# Nanobody designs against a DUF2513 protein

The target is the DUF2513 domain-containing protein from Ligilactobacillus salivarius.

Target sequence: MTPENYFNLCNLLIKTINDFYIRDRDTLLLKIKNNDLIVTLSKEISPLMLEQQIDNILMDMINIGLINGSATSTKMRPIFTFRGLTSKGMEYISSINSNTIKNKMKKAIHDEGLPLTIPSLLKVLGKTIC

Starting nanobody, numbered sequentially along the chain: QVQLQESGGGLVQAGGSLRLSCAAAGRSVSDFTMGWFRQAPGKEREFVGTMNRILGSLYYADSVKGRFIISRDNAKNTVYLQMNSLKPEDTAVYYCAADKRDYFDGLDADYWGQGTQVTVSS

Modelled complex:
């Protein structure tokens, strides 16, 4: 998965949860399944690998404090409950609504060679807006 | 409510191929996670694989990975199990199952077919 596609996927997930008041994983997936990015990624890396990436992103967003919710690991798949965004999550959405900031983040992620992770995105965001 | 009917079983030589069909009536197969299970003589029914409802993710038991392929034809309201490189150990009654959960691999599925016999001779 390219850095740009990873960033766009993260933004799709957090915006969808916020804008449509999504409360669980299956409702989230149903909402986004026909989105052009999701269709493209499903073909590029398979539906299974895409679901695993989405689960990892959602767990990270809860653990780092962008999404108010819980993730419970099971032997099959994580179980998620979403209770909206934190103030930190709302600040993230506000920041990426600027195309200037969004493009600077994409370039910085690519140039620095950082892991495609939520902590890396937030580190880059802090650099960009400060 | 959905009714499931398997077909396409039979006798095949080891190394051969066979395609099973699971025709659904009453509701669309796309409304469910569709699964395949099998039961050999004297053994418990075991998971073979699933196609998940929402994104169509494919899961397979380790014993069949790379040999069995699940597919779907929405126009015919049918799910298939393509079985390649068959072994005598694959001899079993094969069952189709449907459930509204996005994933299941247990015997607690909502709907079951009657089964179709597959026999692999050496």
């Amino acid at each position: 998965m390219t850095p740009e596609n990873y960033f766009n996927l993260c933004n799709l997930l957090i915006k969808t949860i916020n804008d449509f008041y999504i409360r669980d994983r299956d409702t989230l997936l149903l909402k986004i399944k026909n989105n052009d990015l999701i269709v493209t990624l499903s073909k590029e890396i398979s539906p299974l690998m895409l679901e695993q990436q989405i689960d990892n992103i959602l767990m990270d967003m809860i653990n780092i404090g962008l999404i108010n919710g819980s993730a419970t690991s099971t032997k099959m798949r994580p179980i998620f409950t979403f209770r909206g965004l934190t103030s930190k999550g709302m600040e993230y959405i506000s920041s990426i609504n600027s195309n200037t900031i969004k493009n600077k983040m994409k370039k910085a992620i690519h140039d620095e060679g950082l892991p495609l992770t939520i902590p890396s995105l937030l580190k880059v965001l802090g650099k960009t807006i400060c | 409510q959905v009714q499931l009917q398997e077909s396409g079983g039979g006798l095949v030589q080891a190394g051969g191929s066979l395609r099973l069909s699971c025709a659904a009536a009453g509701r669309s197969v796309s409304d469910f996670t569709m699964g395949w299970f099998r039961q050999a003589p004297g053994k418990e029914r075991e998971f073979v694989g699933t196609m998940n409802r929402i994104l169509g993710s494919l899961y397979y038991a380790d014993s069949v990975k790379g040999r069995f392929i699940i597919s779907r034809d929405n126009a015919k309201n049918t799910v298939y199990l393509q079985m390649n490189s068959l072994k005598p150990e694959d001899t079993a009654v094969y069952y189709c199952a449907a459930d509204k959960r996005d994933y299941f691999d247990g015997l607690d599925a909502d709907y079951w077919g009657q089964g179709t016999q597959v026999t692999v001779s050496s």

All structures and outcomes here come from computational prediction, not from experiment.

## 1. Positions 52 and 104

With tyrosine in place of Asn52 (CDR2) and glycine in place of Phe104 (CDR3), predicted binding is improved. Asn52 only grazes target Glu51 and Arg77, whereas the tyrosine rests against Arg77, plausibly a favorable pairing of aromatic ring and positive charge. Gly104 brushes target Thr74, Met76 and Arg77, where Phe104 has no lasting contact.

Binder Arg53 and Asp102 gain polar bonds to target Asp26, and binder Phe47 takes over from Tyr103 against target Met76. Neither change can be credited alone, and both carry forward as the current lead.

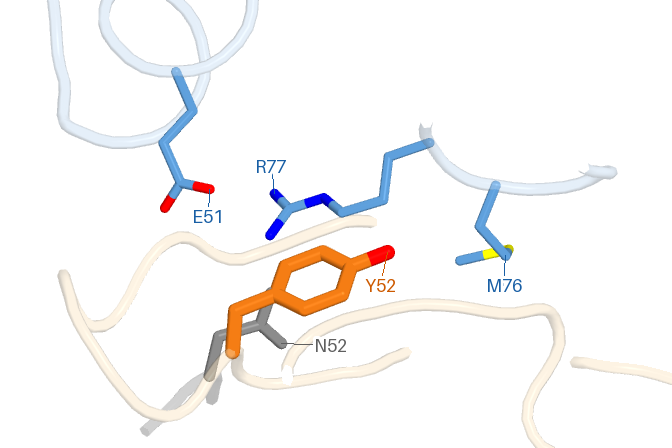
Tyrosine in place of Asn52 near target Glu51, Met76 and Arg77, with the old side chain gray, the new one orange and target residues blue. In every panel, a dashed line is a polar contact in that particular model; only those that persist from model to model count as bonds in the text.

## 2. Positions 52 and 102

Glycine in place of Tyr52 and tyrosine in place of Asp102 (CDR3) greatly reduce predicted binding. The ring and the salt bridge that meet target Arg77 both disappear. No reliable binding arrangement emerges, so the new contacts are unknown.

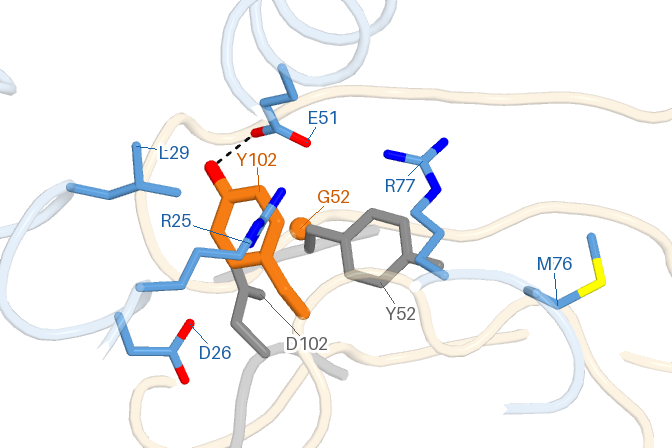
Binder Gly52 and Tyr102 near target Asp26, Glu51 and Arg77.

## 3. Positions 54 and 57

This design has threonine in place of Ile54 and asparagine in place of Ser57, both in CDR2, and is predicted to bind far more weakly. In the current lead, Ile54 lies along target helix residues Asp26, Leu29, Leu30 and Lys33, while Ser57 sits against target Pro47 and Leu48 and hydrogen-bonds to Glu51. Lost hydrophobic contact and crowding may both matter, but the complex is too uncertain to tell.

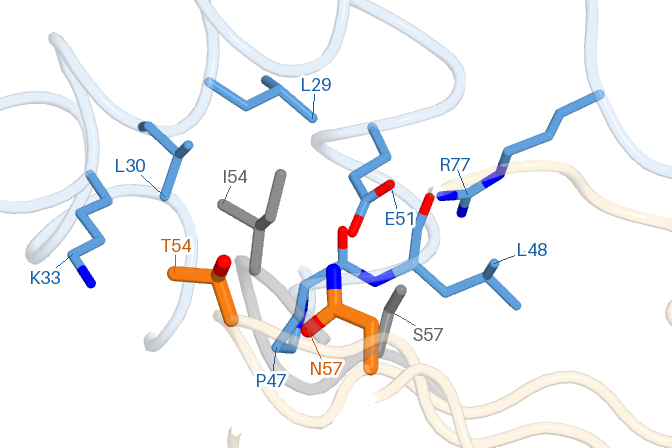
Binder Thr54 and Asn57 overlaid on the earlier pose, near target Leu29, Leu30, Pro47 and Glu51.

## 4. Positions 102 and 105

Leucine in place of Asp102 and tryptophan in place of Asp105 make the modelled interaction much weaker. These CDR3 aspartates meet target Arg77 and Lys75, respectively. Hydrophobic replacements may suit such charged neighbors poorly, though there is no dependable structure to check.

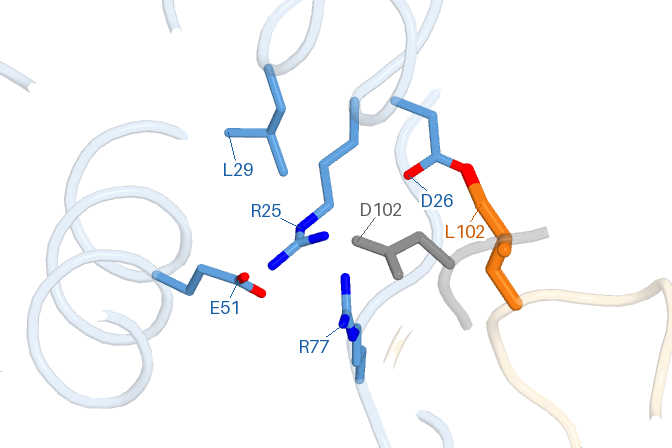
Leucine in place of Asp102 near target Arg25, Asp26 and Arg77.

## 5. Positions 52 and 54

With alanine in place of Tyr52 and lysine in place of Ile54, predicted binding is sharply reduced. The nanobody has no clear placement. Judging from the current lead, the changes remove the ring beside target Arg77 and bring a charge to Leu29 and Leu30, near the like-charged Lys33.

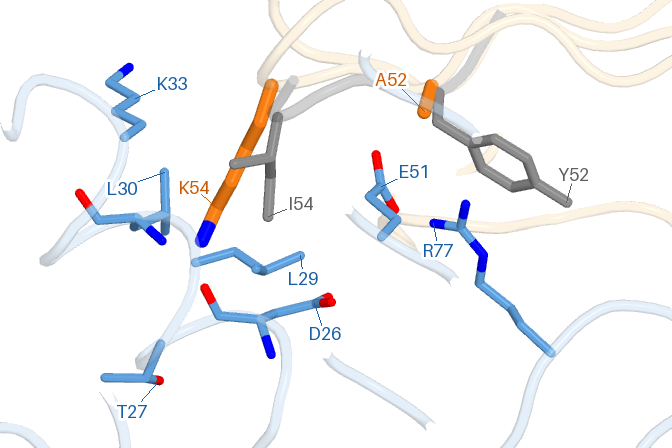
Binder Ala52 and Lys54 overlaid on the earlier pose, near target Leu29, Leu30, Lys33 and Arg77.

## 6. Position 54

Threonine in place of Ile54, on its own, is predicted to weaken binding. It keeps contact with target Asp26, Leu29 and Leu30 and adds hydrogen bonds to Glu51 and Arg77, but loses Lys33. Binder Tyr59 also leaves target Leu48. The new bonds apparently do not repay the lost hydrophobic surface. The larger drop in design 3 suggests that Asn57 does further harm there.

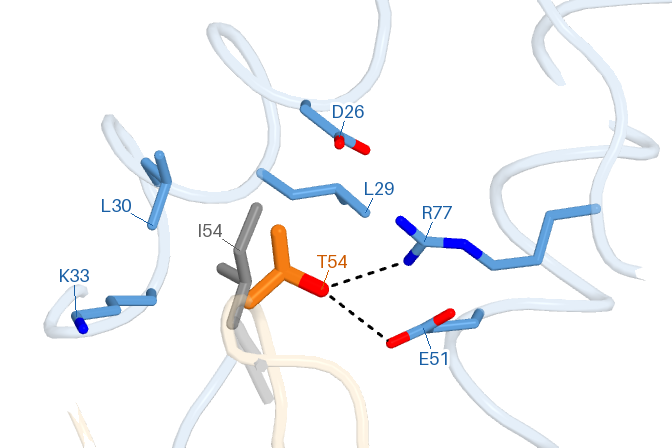
Threonine in place of Ile54 near target Asp26, Leu29, Leu30 and Lys33.

## 7. Positions 57, 58 and 102

Arginine in place of Ser57, asparagine in place of Leu58 and threonine in place of Asp102 greatly reduce predicted binding, leaving the arrangement unresolved. Binder Leu58 only skims target Leu48, so crowding at position 57 or loss of Asp102's salt bridge to target Arg77 seems a likelier cause.

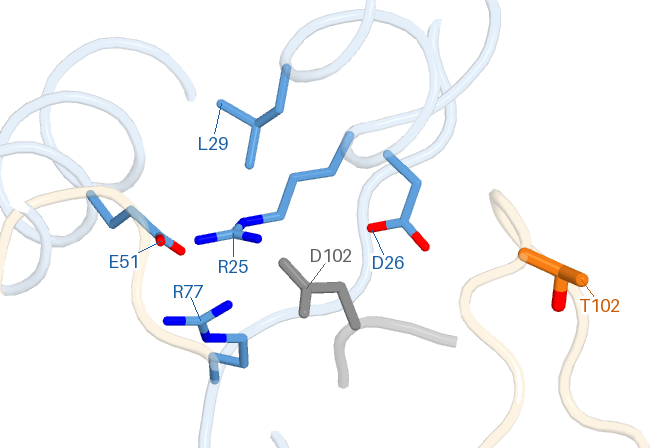
Threonine in place of Asp102 overlaid on the earlier pose, near target Asp26 and Arg77.

## 8. Positions 52 and 102

Pairing glycine in place of Tyr52 with methionine in place of Asp102 makes the modelled interaction far weaker. As in design 2, two partners of target Arg77 go at once and no trustworthy complex forms. Their contributions cannot be separated.

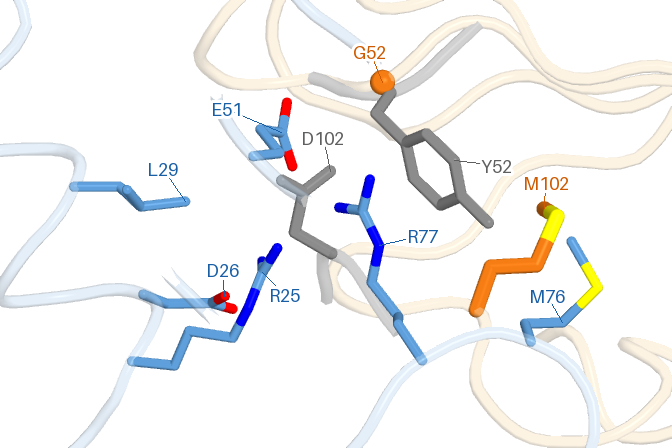
Binder Gly52 and Met102 overlaid on the earlier pose, near target Asp26, Glu51 and Arg77.

## 9. Positions 58 and 103

With methionine in place of Leu58 and phenylalanine in place of Tyr103, predicted binding is essentially unchanged. Position 58 still only brushes target Leu48, and the ring at 103 eases away from target Ile79.

The nanobody shifts, bringing its Thr33 against target Arg77 and its Phe37 against Lys75 and Met76. Binder Asp102 loses its backbone hydrogen bond to target Asp26 but escapes the like charges of Asp26 and Glu51. These effects may cancel, and neither change is kept.

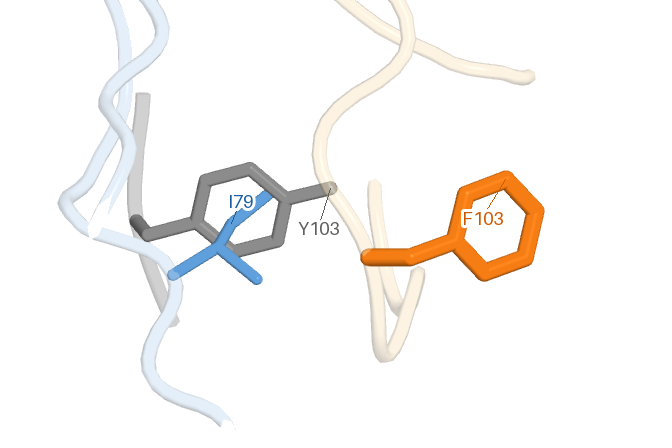
Phenylalanine in place of Tyr103 near target Ile79, with the old binder overlaid on the new pose.

## 10. Positions 53, 55 and 57

Glutamate in place of Arg53, methionine in place of Leu55 and isoleucine in place of Ser57 are predicted to weaken binding severely. With the new geometry uncertain, only the old contacts offer clues. Glu53 could repel target Asp26, Met55 alters the contact with target Lys33 and Glu51, and Ile57 adds bulk beside target Pro47.

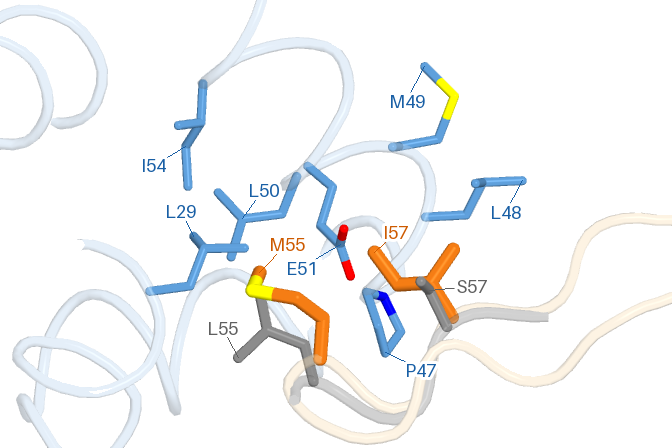
Binder Met55 and Ile57 overlaid on the earlier pose, near target Leu29, Pro47, Leu48 and Glu51.

## 11. Positions 52, 53 and 55

A design with tryptophan in place of Tyr52, lysine in place of Arg53 and proline in place of Leu55 is predicted to bind much more weakly. It cannot be positioned reliably. The larger ring may not fit beside target Arg77, lysine may pair less well with Asp26, and proline may distort CDR2 where it meets Lys33 and Glu51.

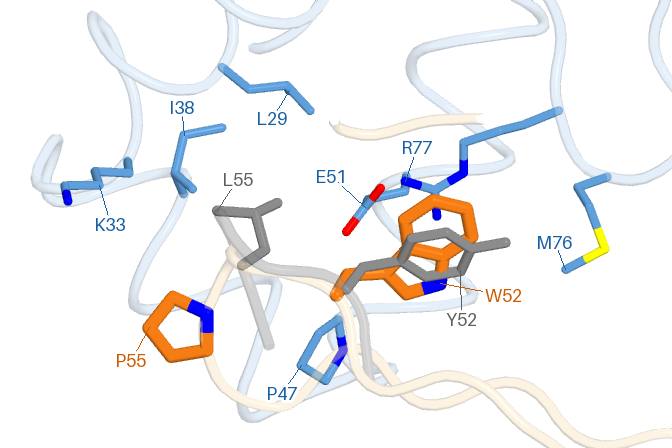
Binder Trp52 and Pro55 overlaid on the earlier pose, near target Lys33, Glu51 and Arg77.

## 12. Positions 56 and 57

Phenylalanine in place of Gly56 and asparagine in place of Ser57 sharply reduce predicted binding, with no settled complex. Gly56 has no consistent target contact but may help CDR2 turn. As in design 3, asparagine may be too large beside target Pro47 and Leu48.

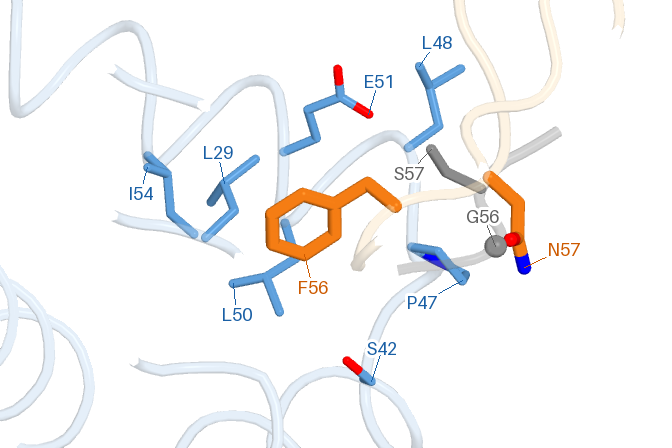
Binder Phe56 and Asn57 near target Pro47, Leu48 and Glu51.

## 13. Positions 57 and 103

Glycine in place of Ser57 and aspartate in place of Tyr103 leave predicted binding about the same. Glycine gives up contact with target Pro47 and Leu48 but hydrogen-bonds to Glu51 through its backbone, suggesting that small size matters more than the hydroxyl. Asp103 hardly reaches target Ile79, which Tyr103 lies against. The nanobody shifts, with the same gains and losses elsewhere as in design 9, and the current lead stays.

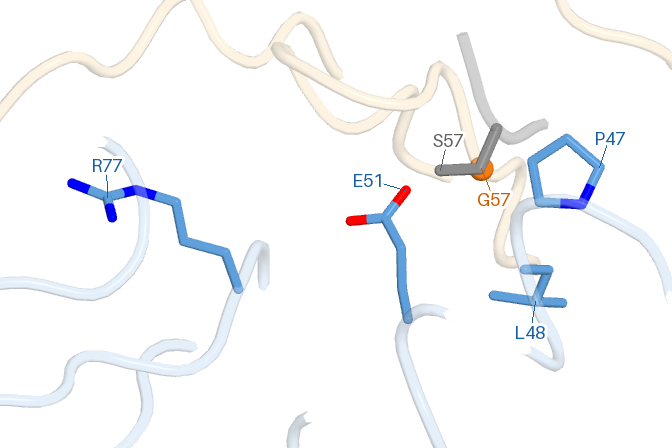
Glycine in place of Ser57 near target Pro47, Leu48 and Glu51.

## 14. Position 55

Tyrosine in place of Leu55 is predicted to strengthen binding. The ring keeps leucine's contacts with target Lys33 and Glu51, extends to Leu29 and Ile38, and hydrogen-bonds to the Leu29 backbone. Binder Ile54 also gains a backbone hydrogen bond to Lys33. Fuller coverage of this partly hydrophobic helical surface probably explains the gain, and this design becomes the current lead.

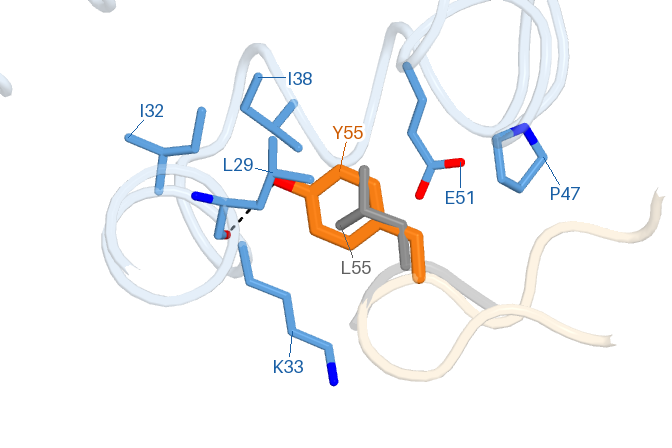
Tyrosine in place of Leu55 near target Leu29, Lys33, Ile38 and Glu51.

## 15. Positions 55, 59 and 102

With phenylalanine in place of Tyr55, arginine in place of Tyr59 and glutamine in place of Asp102, the modelled interaction gets stronger. Phe55 loses the hydrogen bond but keeps the ring's other contacts. Arg59 trades contact with target Leu48 for hydrogen bonds to the backbone of loop residues Lys75 and Met76. Gln102 rests against target Asp24, giving up salt bridges to Arg25 and Arg77 and a backbone bond to Asp26, but plausibly relieving repulsion from Asp26 and Glu51.

The nanobody moves, setting its Thr33 against target Met76 and Arg77 and its Phe37 against Lys75. Hydrogen bonds from binder Ile54 to Lys33 and from Ser57 to Arg77 are lost, as is Tyr103's contact with Ile79. No change is isolated, and all three enter the current lead.

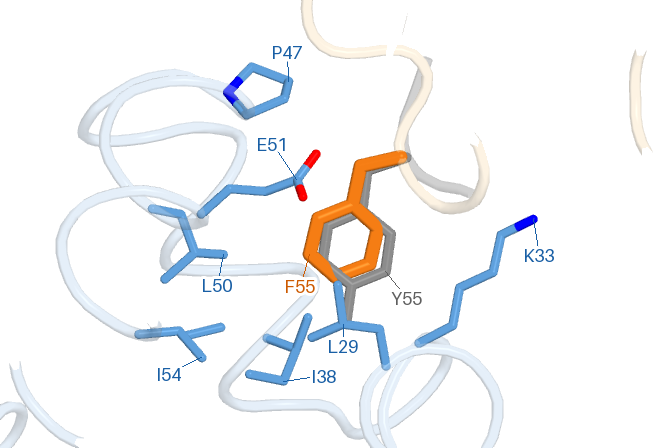
Phenylalanine in place of Tyr55 near target Leu29, Lys33, Ile38 and Glu51.

## 16. Positions 33, 53 and 105

Tryptophan in place of Thr33 (CDR1), tyrosine in place of Arg53 and glycine in place of Asp105 greatly reduce predicted binding. No credible complex results. Tryptophan may crowd target Met76 and Arg77, and tyrosine cannot keep the salt bridge to Asp26. Binder Asp105 has no stable contact to lose in the current lead.

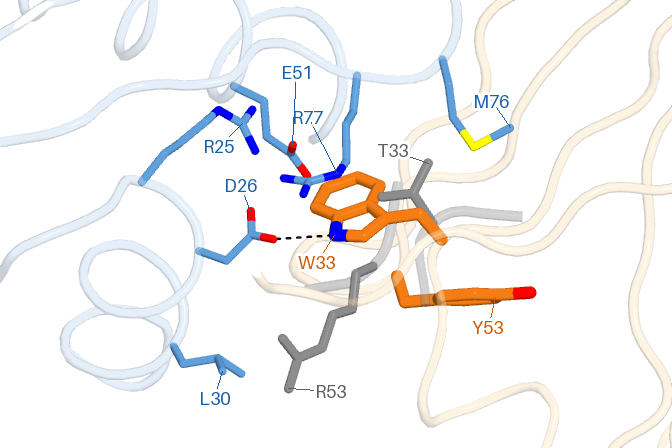
Binder Trp33 and Tyr53 near target Asp26, Met76 and Arg77.

## 17. Position 106

With serine in place of Gly106 (CDR3), predicted binding is effectively unchanged. Neither residue holds a contact with the target. Binder Arg101 and Tyr103 pick up target Ile79 and Thr81, respectively, perhaps offset by Arg101 approaching the like-charged Arg77. The change is not kept.

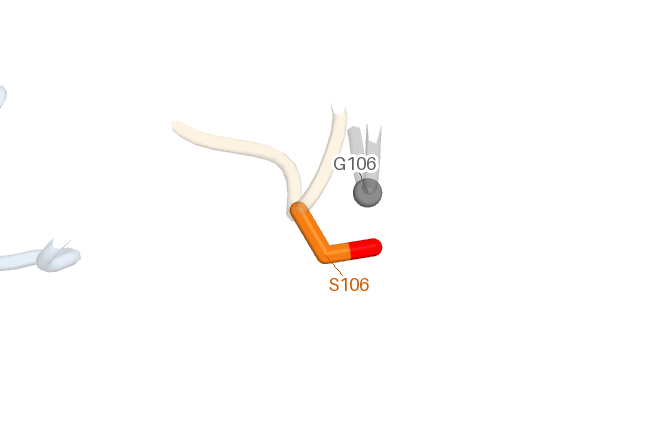
Serine in place of Gly106, with no target residue near enough to draw.

## The final design and what the target favors

Design 15 is the best overall and is predicted to bind far more tightly than the starting nanobody. It differs from the start by Tyr52, Phe55, Arg59, Gln102 and Gly104.

Final sequence: QVQLQESGGGLVQAGGSLRLSCAAAGRSVSDFTMGWFRQAPGKEREFVGTMYRIFGSLRYADSVKGRFIISRDNAKNTVYLQMNSLKPEDTAVYYCAADKRQYGDGLDADYWGQGTQVTVSS

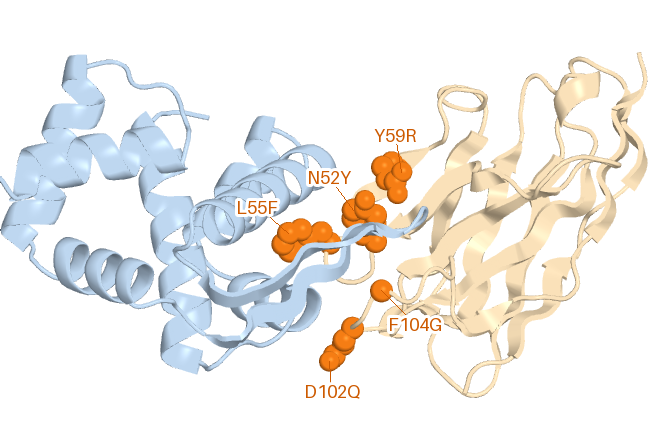
The final complex, with the target pale blue, the binder pale orange and side chains that differ from the start as orange spheres.

Against the target's helices, the predictions favor a hydrophobic residue at binder position 54, beside Leu29 and Leu30, and an aromatic ring at 55 that reaches Ile38. Single changes support both. Combined changes suggest keeping a small residue at 57 that hydrogen-bonds to target Glu51, and arginine at 53 to pair with Asp26.

The target's Lys75, Met76 and Arg77 form the other main surface. Here the predictions favor binder Tyr52 against Arg77 and Arg59 bonding to the loop backbone, supported by Thr33, framework Phe37 and Phe47, and a salt bridge from Asp99 to Arg77. Neutral, polar glutamine appears to suit the mixed charges around binder position 102, while 58, 103 and 106 seem more tolerant.

The predictions argue against polar residues at 54 and anything larger than serine at 57. Removing the ring at 52, reversing the charge at 53, or placing proline at 55, bulky rings at 33 or 56, or hydrophobic residues at 102 also looks unfavorable, though each appears only alongside other changes.